A binder for bacterial aspartate 1-decarboxylase faces a chemically mixed surface here, made largely of strands on which aliphatic and aromatic side chains lie beside basic ones. The problem is to cover the nonpolar parts without leaving polar groups short of partners. The binder is a nanobody, and both chains are numbered sequentially, with no antibody scheme. All structures and binding outcomes here are computed rather than measured.

Target sequence: MYRCMCRCKIKGGRVTDKNIYYEGSITLDKKILEASGILPGEMVYVLNINNGARVSTYTIEGKENSGTICLNGPSARYFEKGDEVIILAVSFVSEEELGKGWKLKITELDENNRVKKG

Starting nanobody, the first baseline: QVQLVESGGGLVQAGGSLRLSCAASGRLSSNADSGWFRQAPGKEREFVAAIFWFNGITYYADSVKGRFTISRDNAKNTVYLQMNSLKPEDTAVYYCAAWEVGLDDSGDVRITMYWGQGTQVTVSS

Backbone model:
Amino acid sequence: MYRCMCRCKIKGGRVTDKNIYYEGSITLDKKILEASGILPGEMVYVLNINNGARVSTYTIEGKENSGTICLNGPSARYFEKGDEVIILAVSFVSEEELGKGWKLKITELDENNRVKKG
Amino acid sequence: QVQLVESGGGLVQAGGSLRLSCAASGRLSSNADSGWFRQAPGKEREFVAAIFWFNGITYYADSVKGRFTISRDNAKNTVYLQMNSLKPEDTAVYYCAAWEVGLDDSGDVRITMYWGQGTQVTVSS
Repeated sequence: MYRCMCRCKIKGGRVTDKNIYYEGSITLDKKILEASGILPGEMVYVLNINNGARVSTYTIEGKENSGTICLNGPSARYFEKGDEVIILAVSFVSEEELGKGWKLKITELDENNRVKKG
Repeated sequence: QVQLVESGGGLVQAGGSLRLSCAASGRLSSNADSGWFRQAPGKEREFVAAIFWFNGITYYADSVKGRFTISRDNAKNTVYLQMNSLKPEDTAVYYCAAWEVGLDDSGDVRITMYWGQGTQVTVSS
């Protein structure tokens, strides 16, 4: 049996920008990507706490220390600036592998989308 | 309850083609993501392909890139795997999977995954 497991979770982030006319993606501050272990180009889920919307898209690296969380393309219709979001990456893992231990990496952001120290 | 039903498996000679179908029934969200996995005898189940509902992005295992194509017909709630240039190494039980990622009423992440029962693909040399 395989399970879809959360591998990385970014919480506390707030949307800074939206751009309906670009290719579908999410632009994330480079420091957020580095801290979370999510690579540029990786597929993520973006879950809107304010309205319950959910989208999946790929990441684009944004400017380091900018605090950028920008929804590009069609996903922008489901978000407003200031909305709180959860951003996830997942893995498909066997129950045997899970029995050896599973580690979810959680990255918390402050009110300026800066990574909180652990 | 959600059910995934695969069809289209069978016996084919190397170099041939098959098209697998996976029909979803029950209360599976139209926003679910879908994929195909396979398991050869004596091996672990491995990823083959995925398609994401929101943006239609597809991913493939390296072993099948350029030969297999995943697609989705939202009106029929059906996912397809077109398998071309089949090799004996593609012999396996092929499983359809679907998963939903969302938030529960408490705002916590909830992930639900569904599996089909599998369809046998046998590629003779």

The first mutant is Glu100→Trp, in the binder's CDR3, where the glutamate has no lasting contact with the target. It seems from the prediction that this change is favorable to binding, and it enters the baseline. Trp100 lies against target Arg54, probably because a broad aromatic ring suits the flat, cationic end of arginine.

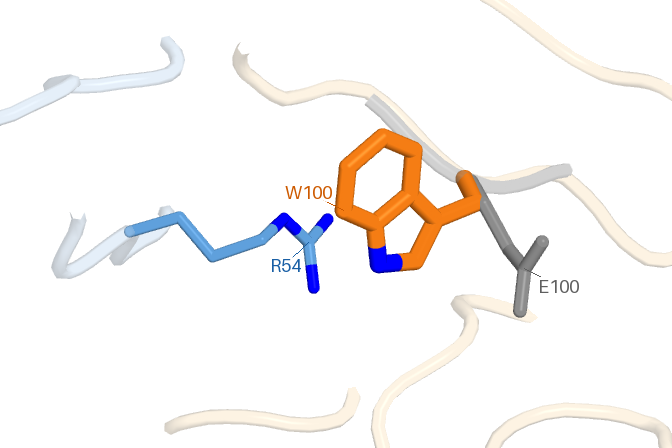
Glu100→Trp beside target Arg54, with the old side chain gray, the new one orange and target residues blue. In every panel, a dashed line is a polar contact in that particular model; only those that persist from model to model count as bonds in the text.

The next mutant pairs Asn55→Arg in CDR2 with Trp100→Asp. Asn55 has no steady partner in the baseline, while Trp100 rests on target Arg54. After these changes, the binder is predicted to hold on far more loosely, and neither is kept. Arg55 reaches target Pro74 and Asp100 forms a salt bridge with Arg54, but binder Phe54 loses target Tyr78. An exposed ion pair may be a poor substitute for ring packing, though either change could be responsible.

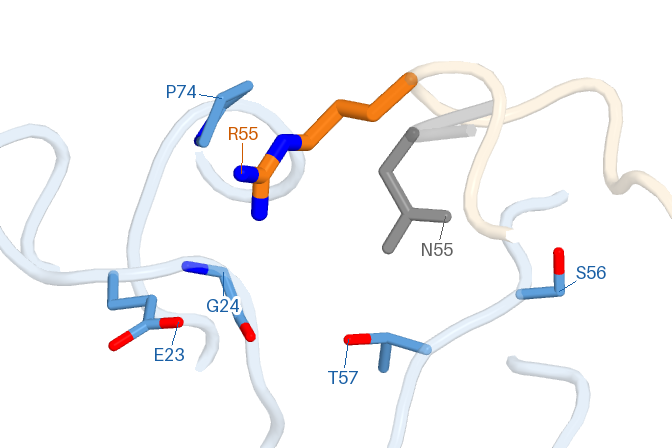
Asn55→Arg with target Glu23, Gly24, Ser56, Thr57 and Pro74.

Phe52→Tyr in CDR2 comes with Gly107→His and Val109→Pro in CDR3. On the target, Phe52 touches Met43, Tyr45 and Ser56, Gly107 grazes Ile86, and Val109 meets Ile86 and Leu88. With these changes, computed binding comes out stronger, and all three join the baseline. Tyr52 retains Met43. His107 covers target Ile49 and Ile86 and makes a backbone hydrogen bond to Lys9, while Pro109 sits against target Cys6, Lys9, Leu88 and Leu104. Fuller coverage and a stiffer loop are plausible reasons, but no single change can claim the gain.

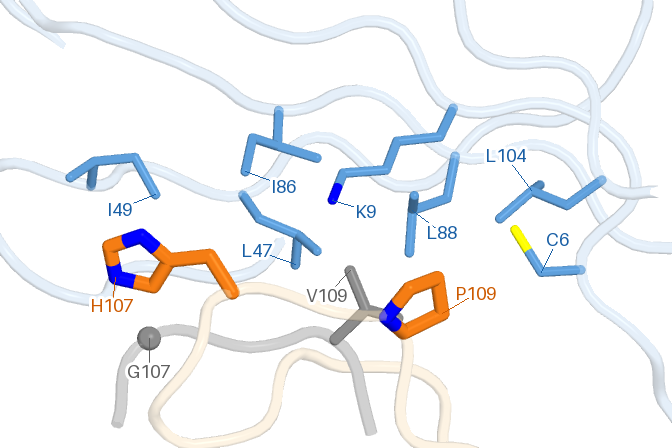
Val109→Pro and Gly107→His with target Cys6, Lys9, Ile49, Ile86, Leu88 and Leu104.

Ile57→Leu, Leu103→Phe and His107→Arg are tried together. Ile57 touches target Met43, Leu103 touches target Leu47 and Ile86, and His107 engages target Lys9, Ile49 and Ile86. This form of the binder is predicted to grip less tightly and is set aside. Leu57 keeps Met43, Phe103 trades Ile86 for target Asn48 and Ile49, and Arg107 finds no stable partner. Uncovering Ile86 may account for part of the loss.

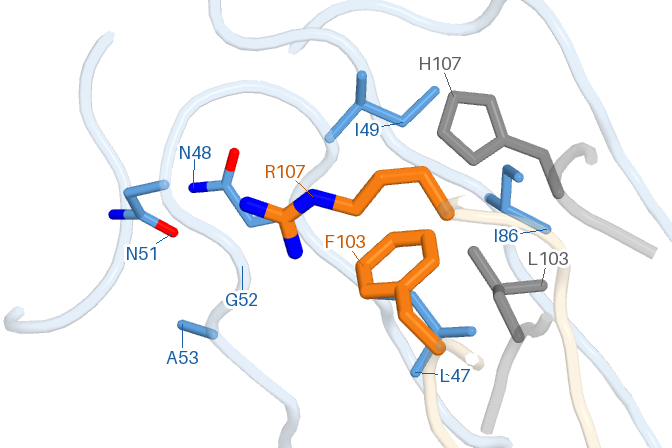
Leu103→Phe and His107→Arg with target Leu47, Asn48, Ile49 and Ile86.

Pro109→Asp replaces the CDR3 ring that contacts target Cys6, Lys9, Leu88 and Leu104. In the model this change seems unfavorable to binding, so proline stays. Asp109 gains a salt bridge with Lys9 and keeps Leu88, but Cys6 and Leu104 are lost, and binder Val101 and Leu103 also give up some packing. The ion pair apparently cannot repay the lost nonpolar contact and loop rigidity.

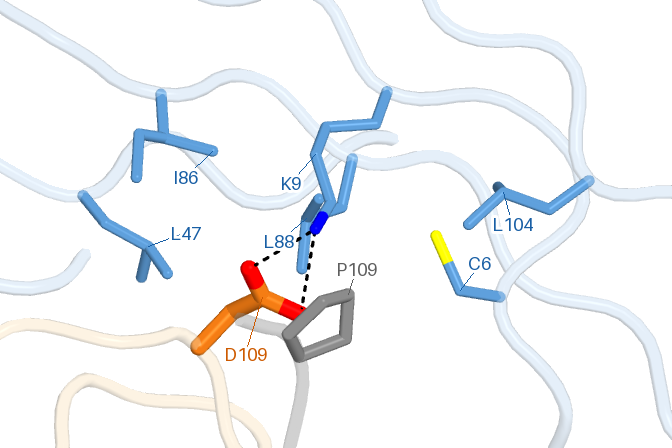
Pro109→Asp with target Cys6, Lys9, Leu88 and Leu104.

Phe54→Ile alters a CDR2 residue lying against target Val55, Pro74, Ser75 and Tyr78. After the change, the predicted hold is looser than the baseline's, and phenylalanine is retained. Ile54 meets only Val55 and Tyr78. Being hydrophobic seems insufficient here, since the shorter, branched side chain does not span the patch as the ring does.

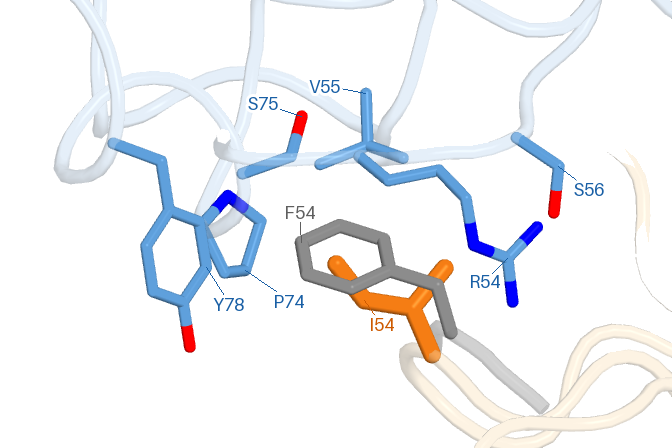
Phe54→Ile with target Val55, Pro74, Ser75 and Tyr78.

Another mutant combines Tyr52→Trp, Trp53→Arg and Val101→Leu. Tyr52 touches target Met43, Trp53 has no consistent contact, and Val101 packs against target Tyr45 and Val90 with a backbone hydrogen bond to Arg54. With these changes, modelled binding comes out much weaker, and the baseline stands. Trp52 adds target Tyr45 and Ser56, while Arg53 remains unengaged. Leu101 keeps Tyr45 and gains target Leu47 and Leu88, but loses Val90 and the hydrogen bond. Binder Phe54 also leaves target Pro74. The added bulk may displace the loops, though the contacts do not single out a cause.

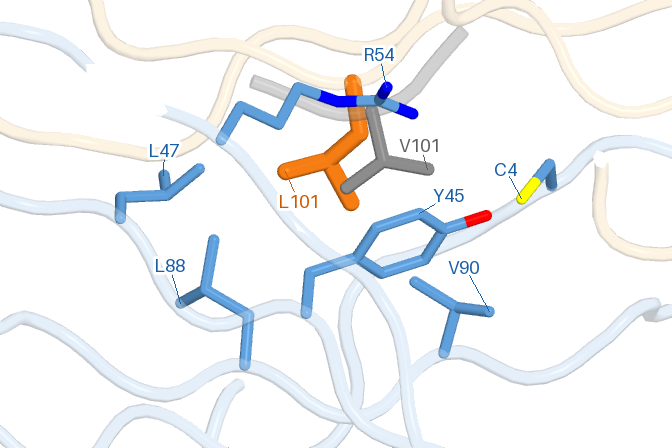
Val101→Leu with target Tyr45, Leu47, Arg54, Leu88 and Val90.

Tyr52→Thr is joined by Gly102→Ala and Ile111→Leu in CDR3. On the target, Tyr52 rests on Met43, Gly102 skims Leu47, Arg54 and Leu88, and Ile111 covers Cys4, Met5 and Cys6. This form is expected to grip far less tightly and is dropped. Ala102 still makes only glancing contact, and Leu111 adds target Val90 while binder Val101 loses it. Thr52 meets target Ser56 instead of Met43, which binder Ile57 also releases. Exposing that methionine is one possible cost.

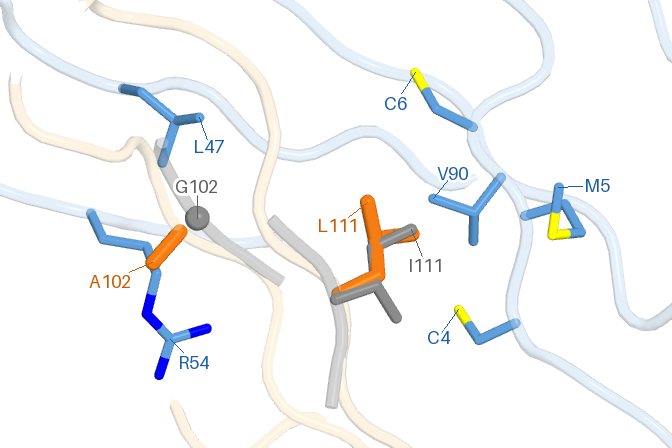
Ile111→Leu and Gly102→Ala with target Cys4, Met5, Cys6, Leu47, Arg54 and Val90.

Ala32→Arg in CDR1 accompanies Phe54→Ile and Leu103→Glu. Ala32 brushes target Arg54, Phe54 spans target Val55, Pro74, Ser75 and Tyr78, and Leu103 contacts target Leu47 and Ile86. The prediction suggests that this set is strongly unfavorable, and it is discarded. Arg32 has no steady partner, Ile54 again misses Pro74, and Glu103 brings a charge against Leu47 and Ile86. Binder Asn31 and Val101 both lose their backbone hydrogen bonds to Arg54. The drop exceeds that for Phe54→Ile alone, so the new charges probably add a penalty.

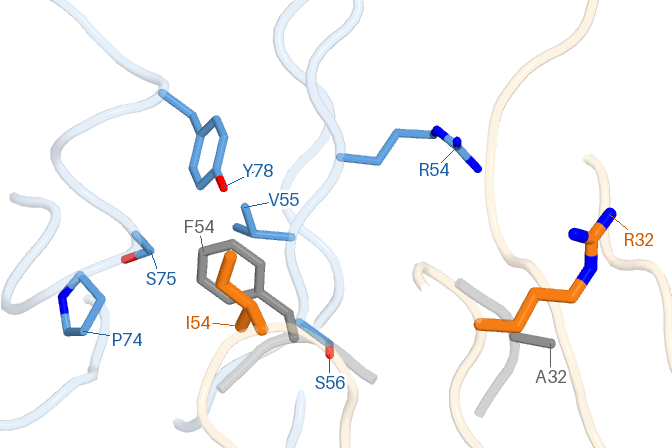
Phe54→Ile and Ala32→Arg with target Arg54, Val55, Ser56, Pro74, Ser75 and Tyr78.

Tyr52→Glu exchanges the CDR2 ring on target Met43 for an acid. After this change, the binder holds on more loosely in the model, so tyrosine remains. Glu52 still touches Met43 and hydrogen-bonds to target Ser56, but binder Ile57 loses Met43 and binder Tyr59 loses its bond to the backbone of target Gly41. The ring may help position its neighbors.

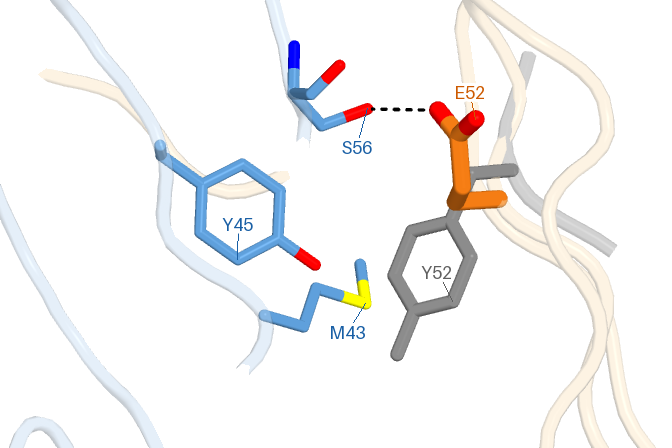
Tyr52→Glu with target Met43, Tyr45 and Ser56.

Asn31→Tyr, Trp53→Glu and His107→Val alter all three CDRs. Asn31 has a backbone hydrogen bond to target Arg54, Trp53 lacks a regular partner, and His107 meets target Lys9, Ile49 and Ile86. With these changes, predicted binding comes out weaker, and none is adopted. Both backbone bonds survive and Glu53 stays unengaged, but Val107 misses Ile49 and binder Phe54 loses target Pro74. The lost packing may outweigh a new salt bridge between binder Asp33 and Arg54.

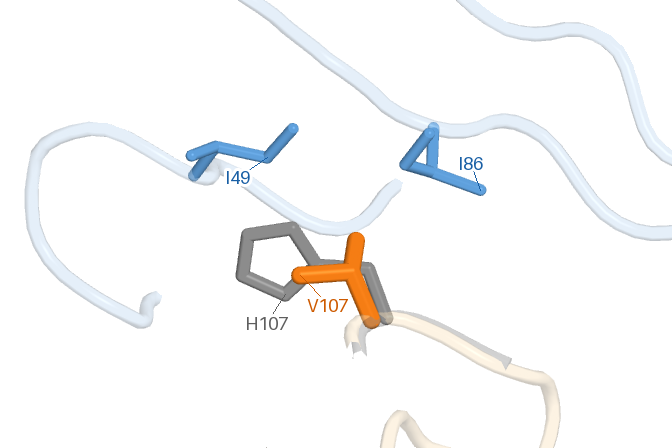
His107→Val with target Ile49 and Ile86.

Arg110→Glu and Met113→Leu both fall in CDR3. Arg110 makes no sustained contact, while Met113 lies on target Arg3, Cys4 and Phe92. This form is predicted to grip more tightly and becomes the baseline. Glu110 is also unengaged and Leu113 keeps the same partners. Framework Glu44 gains a hydrogen bond to target Tyr2, while binder Tyr59 loses target Gly41 and Met43. These contacts do not clearly explain the gain, which might reflect leucine's lower flexibility or a better charge match to the target's basic residues.

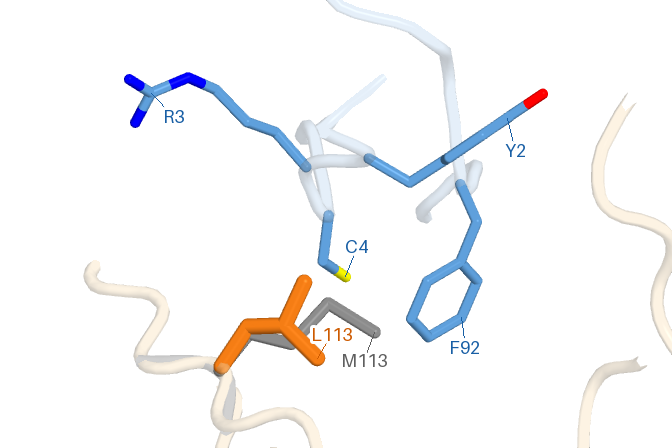
Met113→Leu with target Tyr2, Arg3, Cys4 and Phe92.

Ile57→Arg is combined with two reversions, Trp100→Glu and Leu113→Met. On the target, Ile57 touches Met43, Trp100 touches Arg54, and Leu113 touches Arg3, Cys4 and Phe92. Together the changes seem unfavorable to computed binding and are not kept. Arg57 shifts to target Tyr58, Met113 has the same partners as leucine, and Glu100 hardly reaches Arg54, which also loses its bond to binder Asn31. This fits the earlier preference for tryptophan, although the other changes may contribute.

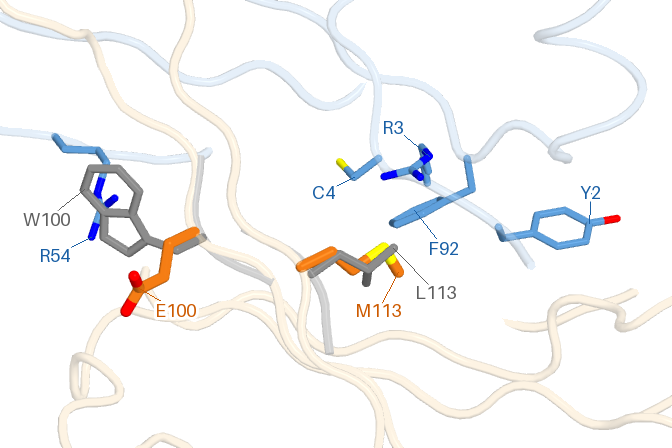
Leu113→Met and Trp100→Glu with target Tyr2, Arg3, Cys4, Arg54 and Phe92.

Asn31→Glu changes the CDR1 residue that has a backbone hydrogen bond to target Arg54. After the change, the binder is predicted to hold on about as tightly as the baseline, which keeps its asparagine. Glu31 preserves the bond and adds a salt bridge with Arg54. The cost of stripping water from the charges may cancel their attraction.

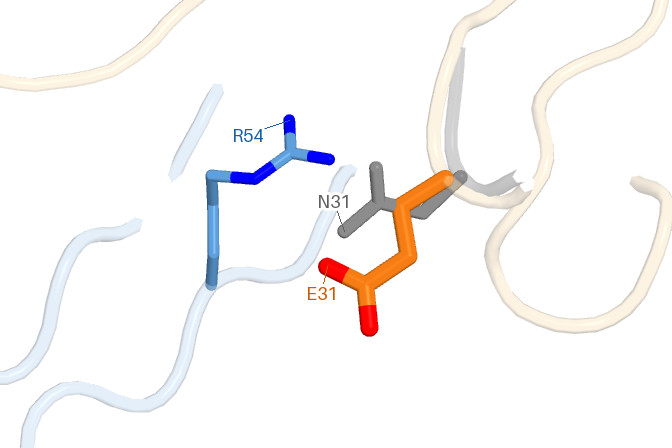
Asn31→Glu with target Arg54.

Leu113→Asp replaces the CDR3 side chain resting on target Arg3, Cys4 and Phe92. With this change, predicted binding comes out far weaker, and leucine stays. The mutant cannot be placed reliably on the target, so its contacts are unknown. A short carboxylate is presumably ill suited to Cys4 and Phe92, even with Arg3 nearby.

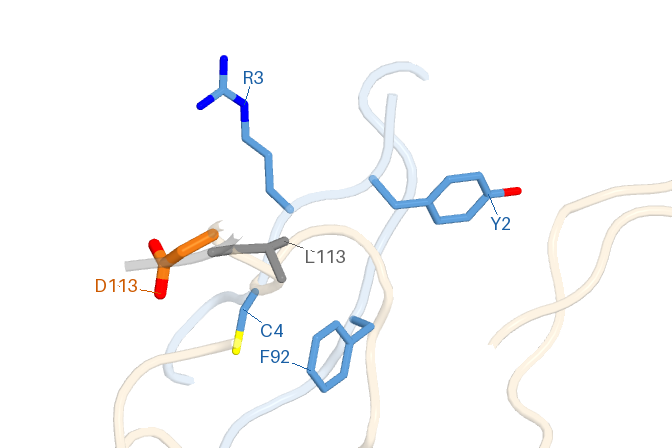
Leu113→Asp, laid onto the baseline's pose, with target Tyr2, Arg3, Cys4 and Phe92.

Asp33→Ala trims a CDR1 side chain that both touches and hydrogen-bonds to target Tyr45. The alanine form grips less tightly in the prediction and is not carried forward. Ala33 has no persistent contact. Binder Asn31 now packs against target Tyr45, Arg54 and Val55, but its backbone bond to Arg54 disappears, as do the contacts of binder Trp100 and Val101 with that arginine. Asp33 therefore seems to help align CDR1 and CDR3 on the target.

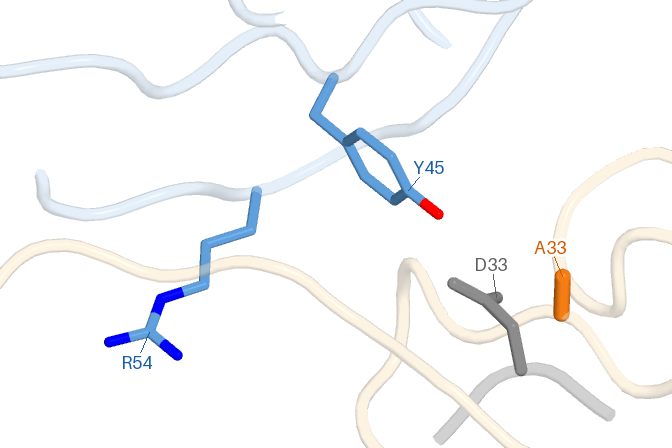
Asp33→Ala with target Tyr45 and Arg54.

The best design overall carries Phe52→Tyr, Glu100→Trp, Gly107→His, Val109→Pro, Arg110→Glu and Met113→Leu. Its modelled interface is confident, and it is predicted to bind far better than the starting nanobody.

Final sequence: QVQLVESGGGLVQAGGSLRLSCAASGRLSSNADSGWFRQAPGKEREFVAAIYWFNGITYYADSVKGRFTISRDNAKNTVYLQMNSLKPEDTAVYYCAAWWVGLDDSHDPEITLYWGQGTQVTVSS

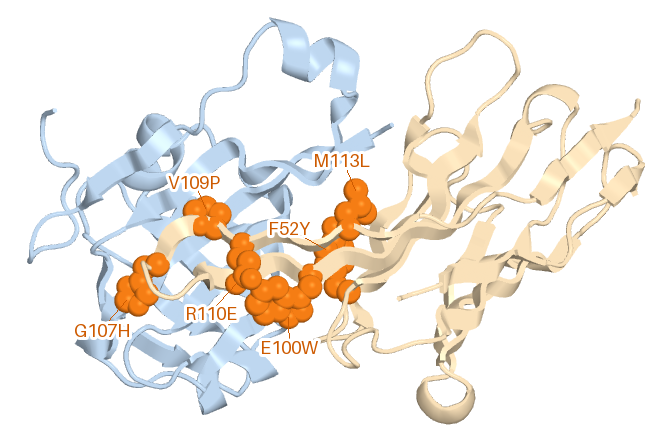
The whole final complex, with the target pale blue, the binder pale orange and side chains that differ from the start as orange spheres.

The predictions favor well-fitted nonpolar coverage of this target's strands. Binder Leu113 suits target Cys4 and Phe92, and Pro109 suits target Cys6 and Leu88. Binder Val101, Leu103, His107 and Ile111 extend that coverage, though they were only changed in combinations. Aromatic rings are favored at binder positions 100, 54 and 52, with tryptophan on target Arg54, phenylalanine across target Val55, Pro74, Ser75 and Tyr78, and tyrosine on target Met43 and Tyr45.

Among polar contacts, the predictions favor keeping binder Asp33 bonded to target Tyr45, along with the backbone bonds to target Arg54 and Lys9. Binder Trp99 on target Tyr45 and Phe92, Asp108 on target Lys9, and framework Arg45 and Trp115 on target Tyr2 also carry the modelled interface but were never varied. The predictions disfavor acids at binder positions 52, 109 and especially 113, and replacing the ring at 54 with isoleucine. None of the mutants that add a salt bridge improves predicted binding, so packing should not be traded away to obtain one.